Side-chain edits in a minibinder against dTDP-4-dehydrorhamnose reductase

The target was dTDP-4-dehydrorhamnose reductase: MKKILVTGANGQLGKCLRDAEAAYPNFKMTFVSREALDINHFEEVTSFFNSQEFDYCINAAAYTNVDGAENDKENAFLANAEAVKNLALICERKNIVLLHVSTDYVFDGTKRTPYEESDPTGPINVYGASKLKGEQYIQALMERYFIVRTSWVYSQYGHNFLKSILRFCETKDALTITTEQVGCPTNANDLARALLQIIASGETAYGIYHFSNGGEITWYDFAKQIVATSEFSEKVKVEKINKYPTFAERPLYSVLNNHKINQAFGIQQVNWKESLKNVMAISLNS

The starting binder, a minibinder of 89 residues, was: SPEEMVESMLENPAAFFVAMFVVEKFRESGDEELEEKAKELEKILDRGQESVTEEDKDLILDKYFSLLSEEDKEKFLEFYLFSGAGSEL

Predicted structure:
Amino acid sequence: MKKILVTGANGQLGKCLRDAEAAYPNFKMTFVSREALDINHFEEVTSFFNSQEFDYCINAAAYTNVDGAENDKENAFLANAEAVKNLALICERKNIVLLHVSTDYVFDGTKRTPYEESDPTGPINVYGASKLKGEQYIQALMERYFIVRTSWVYSQYGHNFLKSILRFCETKDALTITTEQVGCPTNANDLARALLQIIASGETAYGIYHFSNGGEITWYDFAKQIVATSEFSEKVKVEKINKYPTFAERPLYSVLNNHKINQAFGIQQVNWKESLKNVMAISLNS
Amino acid sequence: SPEEMVESMLENPAAFFVAMFVVEKFRESGDEELEEKAKELEKILDRGQESVTEEDKDLILDKYFSLLSEEDKEKFLEFYLFSGAGSEL
């Protein structure tokens, strides 16, 4: 029986991990929301870990508002760096393996081929910088960790690009979507399965890994496919624009190479179109 | 209408983003009264995303967003659509 703590239980990934639990009858998963365990409250976190025994911790708690971080730097770094530092110290002391979700926004976007785990980092926004700092704390303080960088996370839950597109389709006949950034969306259900596959493998190949759905696309391509797969396919026209103003700069290219996670754990990528089809089949009602 | 879409959005973490957009537009306006209103709205931003109350959300929509030009309100909808992009968790 593997004992697994999941933080951030009410976010997209946390909910997808809860959905995936039934596939792992040999896992005992404990899910804590921010209300039950706020990682920013360091003494409470320490007390919680001291009162229970875990073999693994999946940290899905984060400050996730990429644009908001530009005007909320202290809170972004508290949740994404200092709280992560506290988790790393606790997990190292108690021999808990930490799985921590990070971001493609650790890269500057100047590469023109999929980013490898060993490529130099250079975040260009506050969110990316705060997440990178959390990675650096884990690497400095622990030996037994998996940092999994992902990109453009969406799901049937919460607030994300898929849900936003579908909501706007209810009231608009046309959407204008940028072609400026090249990356790949990641279905949080696939990410949840990848994290649980790492744990199920029992492998000790600790380190940094990339995981995303397969593809190399723009937000325009993603929006166009969302609409084409939806009930709005005949109503809504998706138009492109070269550049779209944002508070946070985003890397122009952030496609992640998944070779390492495949080699280490046999984890296969799902193509982004197929994975979107799977999410749409879950009866998304916006 | 832009107001109706923003109102429906204020039930989630988007309110902080709305406030940021409005502050930028008020500061760009060159209008002394709007620049003073930007300072009032910045007090909400200074408390951080997690401290935005339901009362703050109502003020953002009724007192501040409503003062934007129709052009800027329409620009906000395009800007907001992208705000869901890159969400990680």
């Amino acid at each position: 029986m593997k004992k697994i703590l999941v933080t951030g239980a009410n976010g997209q990934l946390g909910k997808c991990l809860r959905d995936a639990e039934a596939a792992y009858p040999n896992f005992k998963m404990t899910f804590v929301s921010r209300e039950a365990l706020d990682i920013n409250h360091f003494e409470e976190v320490t007390s919680f870990f001291n009162s229970q025994e875990f073999d693994y911790c999946i940290n899905a708690a984060a400050y996730t508002n990429v644009d908001g971080a530009e005007n909320d730097k202290e809170n972004a770094f508290l949740a994404n760096a200092e709280a992560v530092k506290n988790l790393a110290l606790i997990c190292e002391r108690k021999n808990i393996v930490l799985l921590h979700v990070s971001t493609d926004y650790v890269f500057d976007g100047t590469k023109r081929t999929p980013y490898e785990e060993s490529d130099p980092t250079g975040p260009i926004n506050v969110y990316g910088a705060s997440k990178l700092k959390g990675e650096q704390y884990i690497q400095a303080l622990m030996e037994r960790y998996f940092i999994v960088r992902t990109s453009w996370v969406y799901s049937q839950y919460g607030h994300n690009f898929l849900k936003s597109i579908l909501r706007f389709c209810e009231t608009k006949d046309a959407l204008t979507i940028t072609t400026e950034q090249v990356g790949c969306p990641t279905n949080a259900n696939d990410l949840a399965r990848a994290l649980l596959q790492i744990i199920a493998s029992g492998e000790t190949a600790y380190g940094i890994y990339h995981f995303s759905n397969g593809g190399e696309i723009t937000w325009y391509d993603f929006a166009k496919q969302i609409v084409a797969t939806s009930e709005f396919s005949e109503k809504v026209k998706v138009e492109k624009i070269n550049k779209y103003p944002t508070f946070a700069e985003r890397p122009l290219y952030s496609v992640l190479n998944n070779h390492k996670i495949n080699q280490a754990f046999g984890i296969q990528q799902v193509n982004w179109k197929e994975s979107l089809k799977n999410v749409m089949a879950i009866s998304l009602n916006s | 209408s832009p107001e109706e879409m923003v109102e429906s959005m204020l039930e989630n973490p988007a309110a902080f983003f709305v406030a940021m957009f409005v502050v930028e537009k008020f500061r760009e306006s060159g209008d002394e009264e709007l620049e003073e209103k930007a300072k009032e709205l910045e007090k909400i931003l200074d408390r951080g995303q997690e401290s935005v109350t339901e009362e703050d959300k109502d003020l953002i929509l009724d007192k501040y967003f409503s003062l934007l030009s129709e052009e800027d309100k329409e620009k906000f909808l395009e800007f907001y659509l992208f705000s869901g992009a890159g969400s990680e968790l």

Every effect on binding was assessed from predicted structures of the complex, so structures and outcomes alike were computed, not measured.

With Q49Y installed, the binder was predicted to be inferior to the starting design, which remained the running best. The binder's Q49, in a loop, had rested against the target's N65 and hydrogen-bonded to it, while its backbone bonded to the target's D72. The tyrosine variant could not be placed reliably on the target. A rigid ring may have been a poor replacement for the slim, flexible amide.

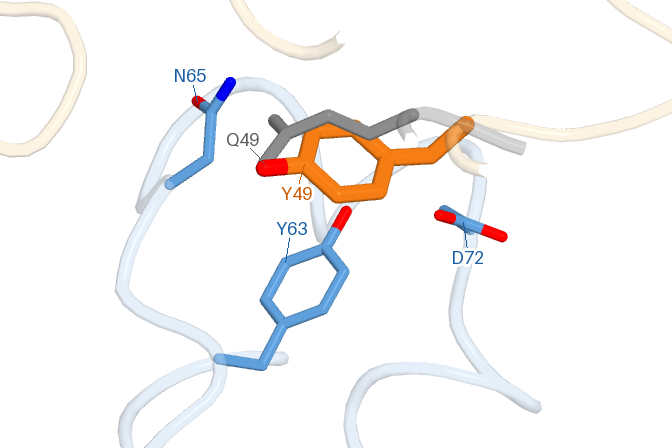
The Q49Y edit is shown with the old side chain in gray, the new one in orange, and target residues Y63, N65 and D72 in blue. These views use one predicted model apiece and draw its polar contacts as dashes; the text follows the consensus of the predictions, so the two can differ.

The G48K edit reduced predicted affinity for the target. This loop glycine had only grazed the target's D72 and N75, and with lysine no dependable binding arrangement emerged. So little contact did not explain the loss, although the loop may have needed glycine's small size or backbone freedom.

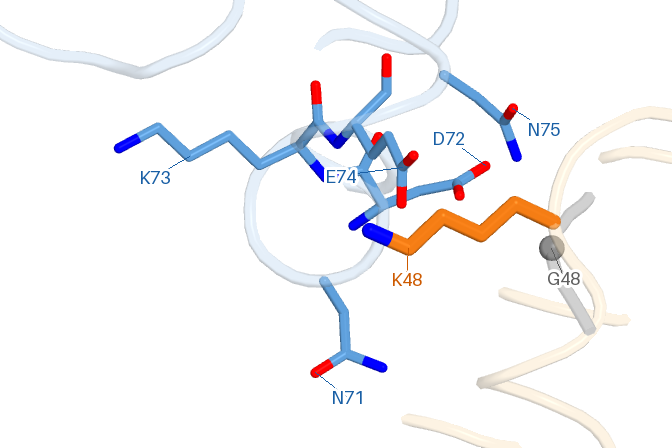
G48K is shown laid onto the earlier design's pose, beside target residues N71 through N75.

In the Y80F variant, modelled recognition of the target was about equal to that of the running best. The binder's Y80, in helix 5, had brushed the target's H159 and F168, and phenylalanine made no lasting contact. The hydroxyl apparently contributed little, and the edit was not kept.

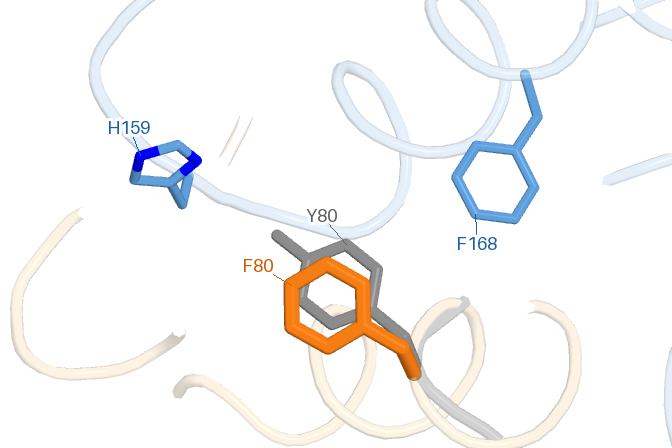
Y80F is shown with target residues H159 and F168.

The M20Y variant's predicted affinity sank below that of the running best. From helix 2, the binder's M20 had lain against the target's D67, G68, N71 and F247. With tyrosine, the placement of the binder became uncertain. Methionine can bend to follow an uneven surface, and a broad ring probably could not fit the same space.

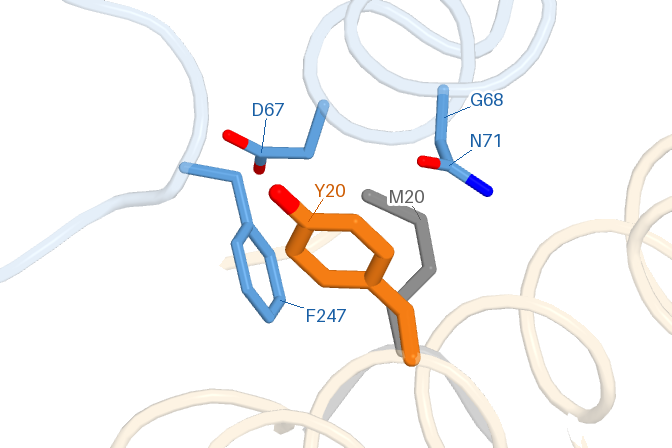
M20Y is shown laid onto the earlier design's pose, with target residues D67, G68, N71 and F247.

With F82N installed, the binder was predicted to be far superior. The phenylalanine, in helix 5, had pressed against the target's T178, W219, Y244, T246 and R250. Asparagine instead hydrogen-bonded to the backbone of the target's strand residues T176 and T178, and sat against its I177, T178 and Y244. Nearby, the binder's E78 gained a side-chain hydrogen bond to the target's Y244, the binder's F79 settled against that same tyrosine, and the binder's S83 backbone bonded to the target's R250. The binder's A85 and L89 lost contact with the target's W219 and T64, respectively.

An amide can both donate and accept hydrogen bonds, which likely suited the exposed strand backbone better than a nonpolar ring did. The smaller side chain may also have let its neighbors seat more closely. This variant became the running best.

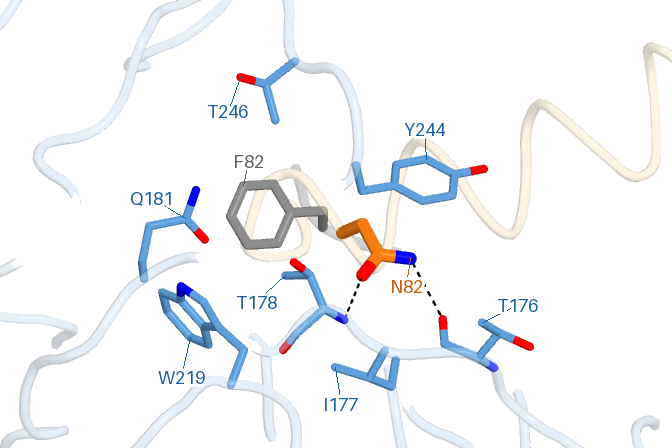
F82N is shown with target residues including T176, I177, T178, W219 and Y244.

The G86T edit was roughly neutral with respect to predicted affinity. The glycine, in the binder's terminal loop, had scarcely reached the target's H159. Threonine met the target's D67, but the binder's S87 and L89 lost hydrogen bonds to the target backbone at F161 and Q12, respectively. Gain and loss may have cancelled, and glycine stayed.

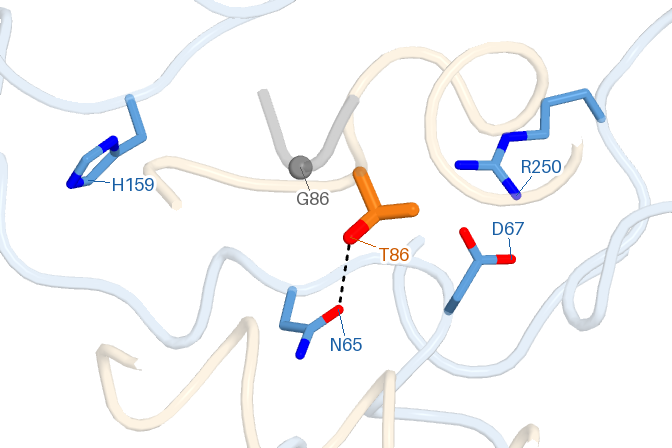
G86T is shown with target residues N65, D67, H159 and R250.

In the S8E variant, computed recognition of the target about matched that of the running best. In helix 1, a hydrogen bond from serine to the target's R167 became a salt bridge from glutamate. Meanwhile, the binder's E88 and L89 lost backbone hydrogen bonds to the target's Q12, and L89 left the target's A60. Salt bridges often yield little where water competes for the charges, and the losses may have offset any gain. The edit was not carried forward.

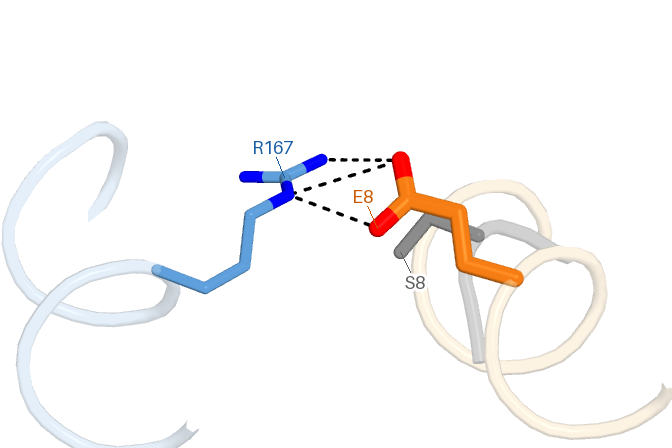
S8E is shown with target residue R167.

The F16L/L77M variant's expected affinity fell below that of the running best. In helix 2, the binder's F16 had covered the target's G68 and D72, whereas leucine reached only D72. In helix 5, methionine kept L77's contact with the target's F168 and added the target's K172. The binder's N12 and F21 gained contacts with the target's H159 and F247, while its P13 and M20 lost packing against the target's N65 and G68, respectively. Removing a flat ring from over a glycine was a plausible cost, but neither edit was tested alone.

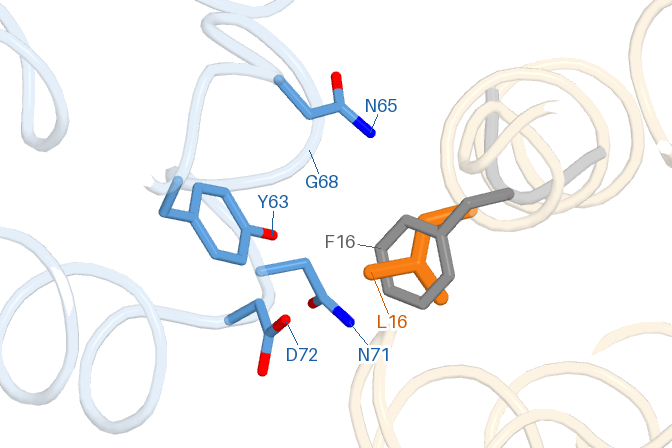
F16L is shown with target residues Y63, N65, G68, N71 and D72.

With L45R installed, the design was predicted to be an inferior binder. The leucine, in helix 3, had only skimmed the target's N71, and arginine made fuller contact with it. However, the binder's P13 lost its packing and backbone hydrogen bond with the target's N65, and the binder's M5 parted from the target's R167. Accommodating the long, charged side chain may have shifted the binder at the expense of more useful contacts.

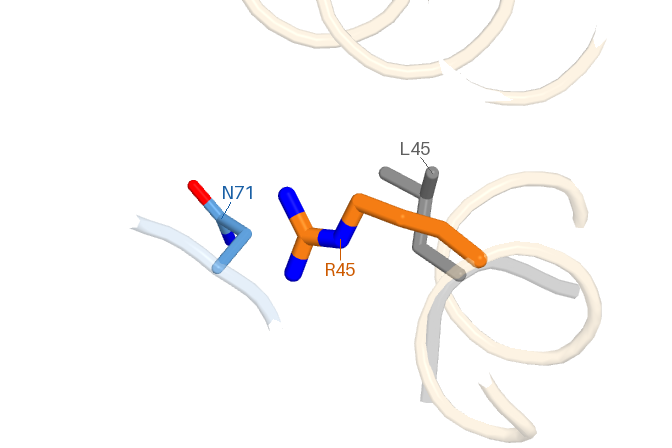
L45R is shown with target residue N71.

The E11D edit enhanced predicted affinity for the target. Glutamate at this binder loop position had no consistent target contact, while aspartate lightly touched the target's H159. That small difference did not clearly explain the gain, though the shorter side chain may have held the same charge near the histidine with less flexibility. E11D joined F82N in the running best.

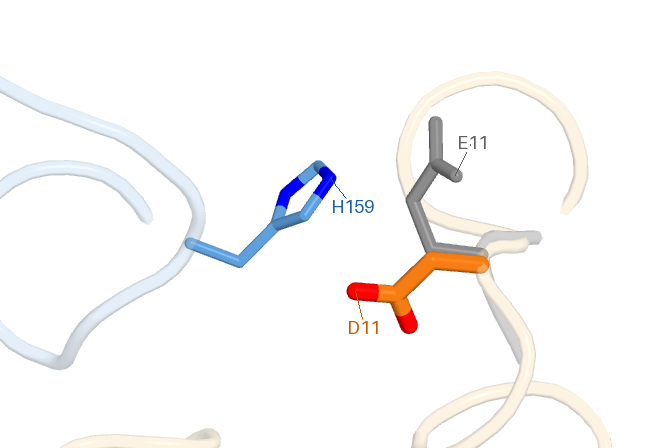
E11D is shown with target residue H159.

In the Q49L/S87I variant, modelled recognition was far poorer than in the running best. Leucine at binder position 49 lay against the target's Y63 and N65 and kept the backbone bond to its D72, but lost glutamine's hydrogen bonds to Y63 and N65. In the terminal loop, the binder's S87 had paired backbone to backbone with the target's V153 and bonded through its hydroxyl to the target's F161 backbone. Isoleucine made only glancing contact with the target's T64, V153 and H159, and the binder's M5 also left the target's R167. Stripping hydrogen bonds from both loops probably caused the drop, but the share of each edit was unknown.

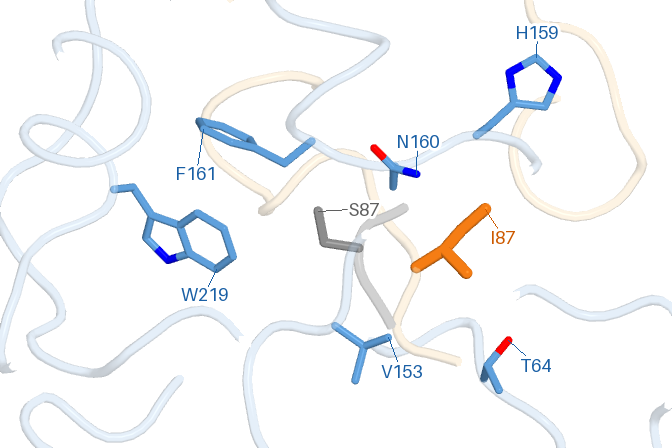
S87I is shown with target residues including T64, V153, H159 and F161.

The F21T variant's predicted affinity sank far below that of the running best. The binder's F21, in helix 2, had made only slight contact with the target's F247, yet the threonine variant gave no trustworthy complex. That contact alone did not account for so large an effect. The ring may have supported the binder's own fold, and beta-branched threonine is generally unfavorable in helices.

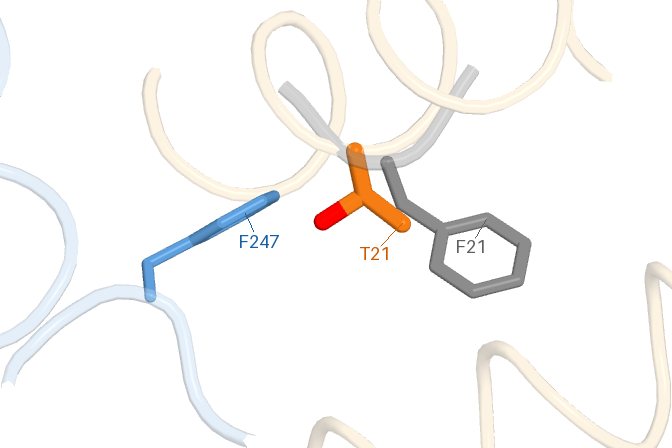
F21T is shown with target residue F247.

With F17M/F79L installed, the binder was predicted to be superior. In helix 2, the binder's F17 had contacted the target's D67 and F247, and methionine retained only D67. In helix 5, leucine kept F79's contacts with the target's Y244, T246 and F247 but gave up P245. The binder's N82 also lost contact with the target's I177. These losses did not explain the improvement, although slimmer side chains may have eased crowding around the target's F247. Neither edit could be credited alone, and both entered the running best.

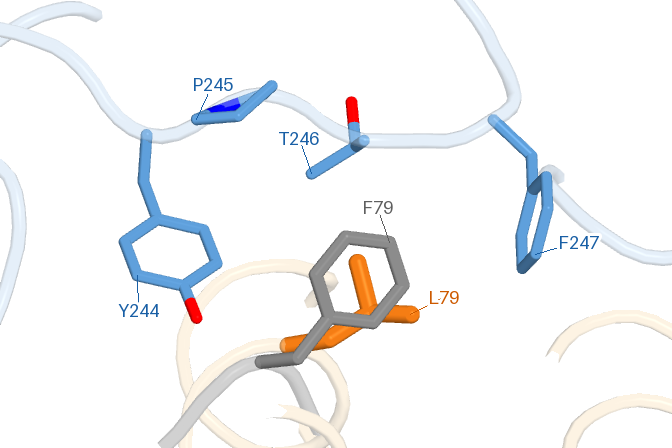
F79L is shown with target residues Y244, P245, T246 and F247.

The M5L edit was essentially neutral for computed affinity. In helix 1, methionine had leaned on the target's F168 and T171, and leucine leaned on its R167 and F168. Either nonpolar side chain seemed able to cover F168, and methionine was retained.

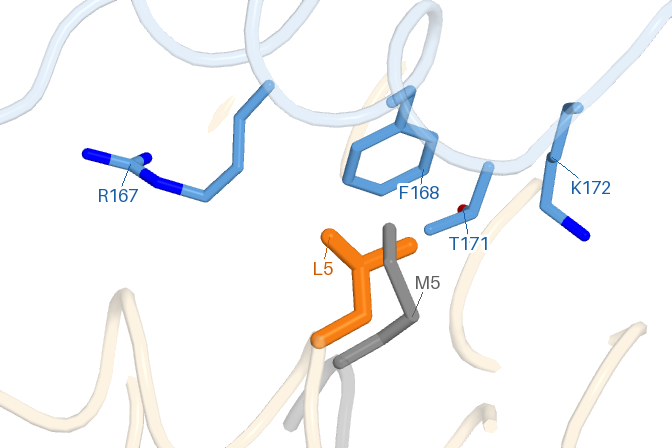
M5L is shown with target residues R167, F168, T171 and K172.

The best design overall carried E11D/F17M/F79L/F82N. Its interface was modelled with confidence, and it was predicted to bind far better than the starting design.

Its sequence was: SPEEMVESMLDNPAAFMVAMFVVEKFRESGDEELEEKAKELEKILDRGQESVTEEDKDLILDKYFSLLSEEDKEKFLELYLNSGAGSEL

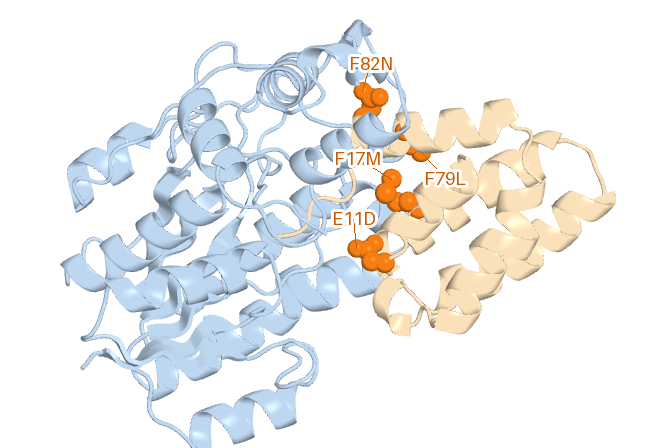
The whole final complex is shown with the target in pale blue, the binder in pale orange, and the side chains that differ from the start as orange spheres.

Against this target, the predictions most clearly favored a small amide at binder position 82, bonding to the target backbone at T176 and T178. Nonpolar contacts flanked it, with the binder's L79 on the target's Y244 to F247 loop and the binder's M5, L77 and L81 on the target's F168. Methionine at binder position 17 and leucine at 79 were favored as a pair over phenylalanines, and aspartate was favored over glutamate at 11. In the binder's helix 2, the predictions supported keeping a flexible methionine at 20 and a phenylalanine at 21, and less certainly one at 16.

In the binder's loops, they favored glycine at 48 and the hydrogen-bonding Q49 and S87, although S87 was never edited alone. Binder positions 5, 8, 80 and 86 tolerated the edits tried. The predictions disfavored tyrosine at 20 or 49, arginine at 45, lysine at 48, threonine at 21, and nonpolar side chains at 49 and 87 together.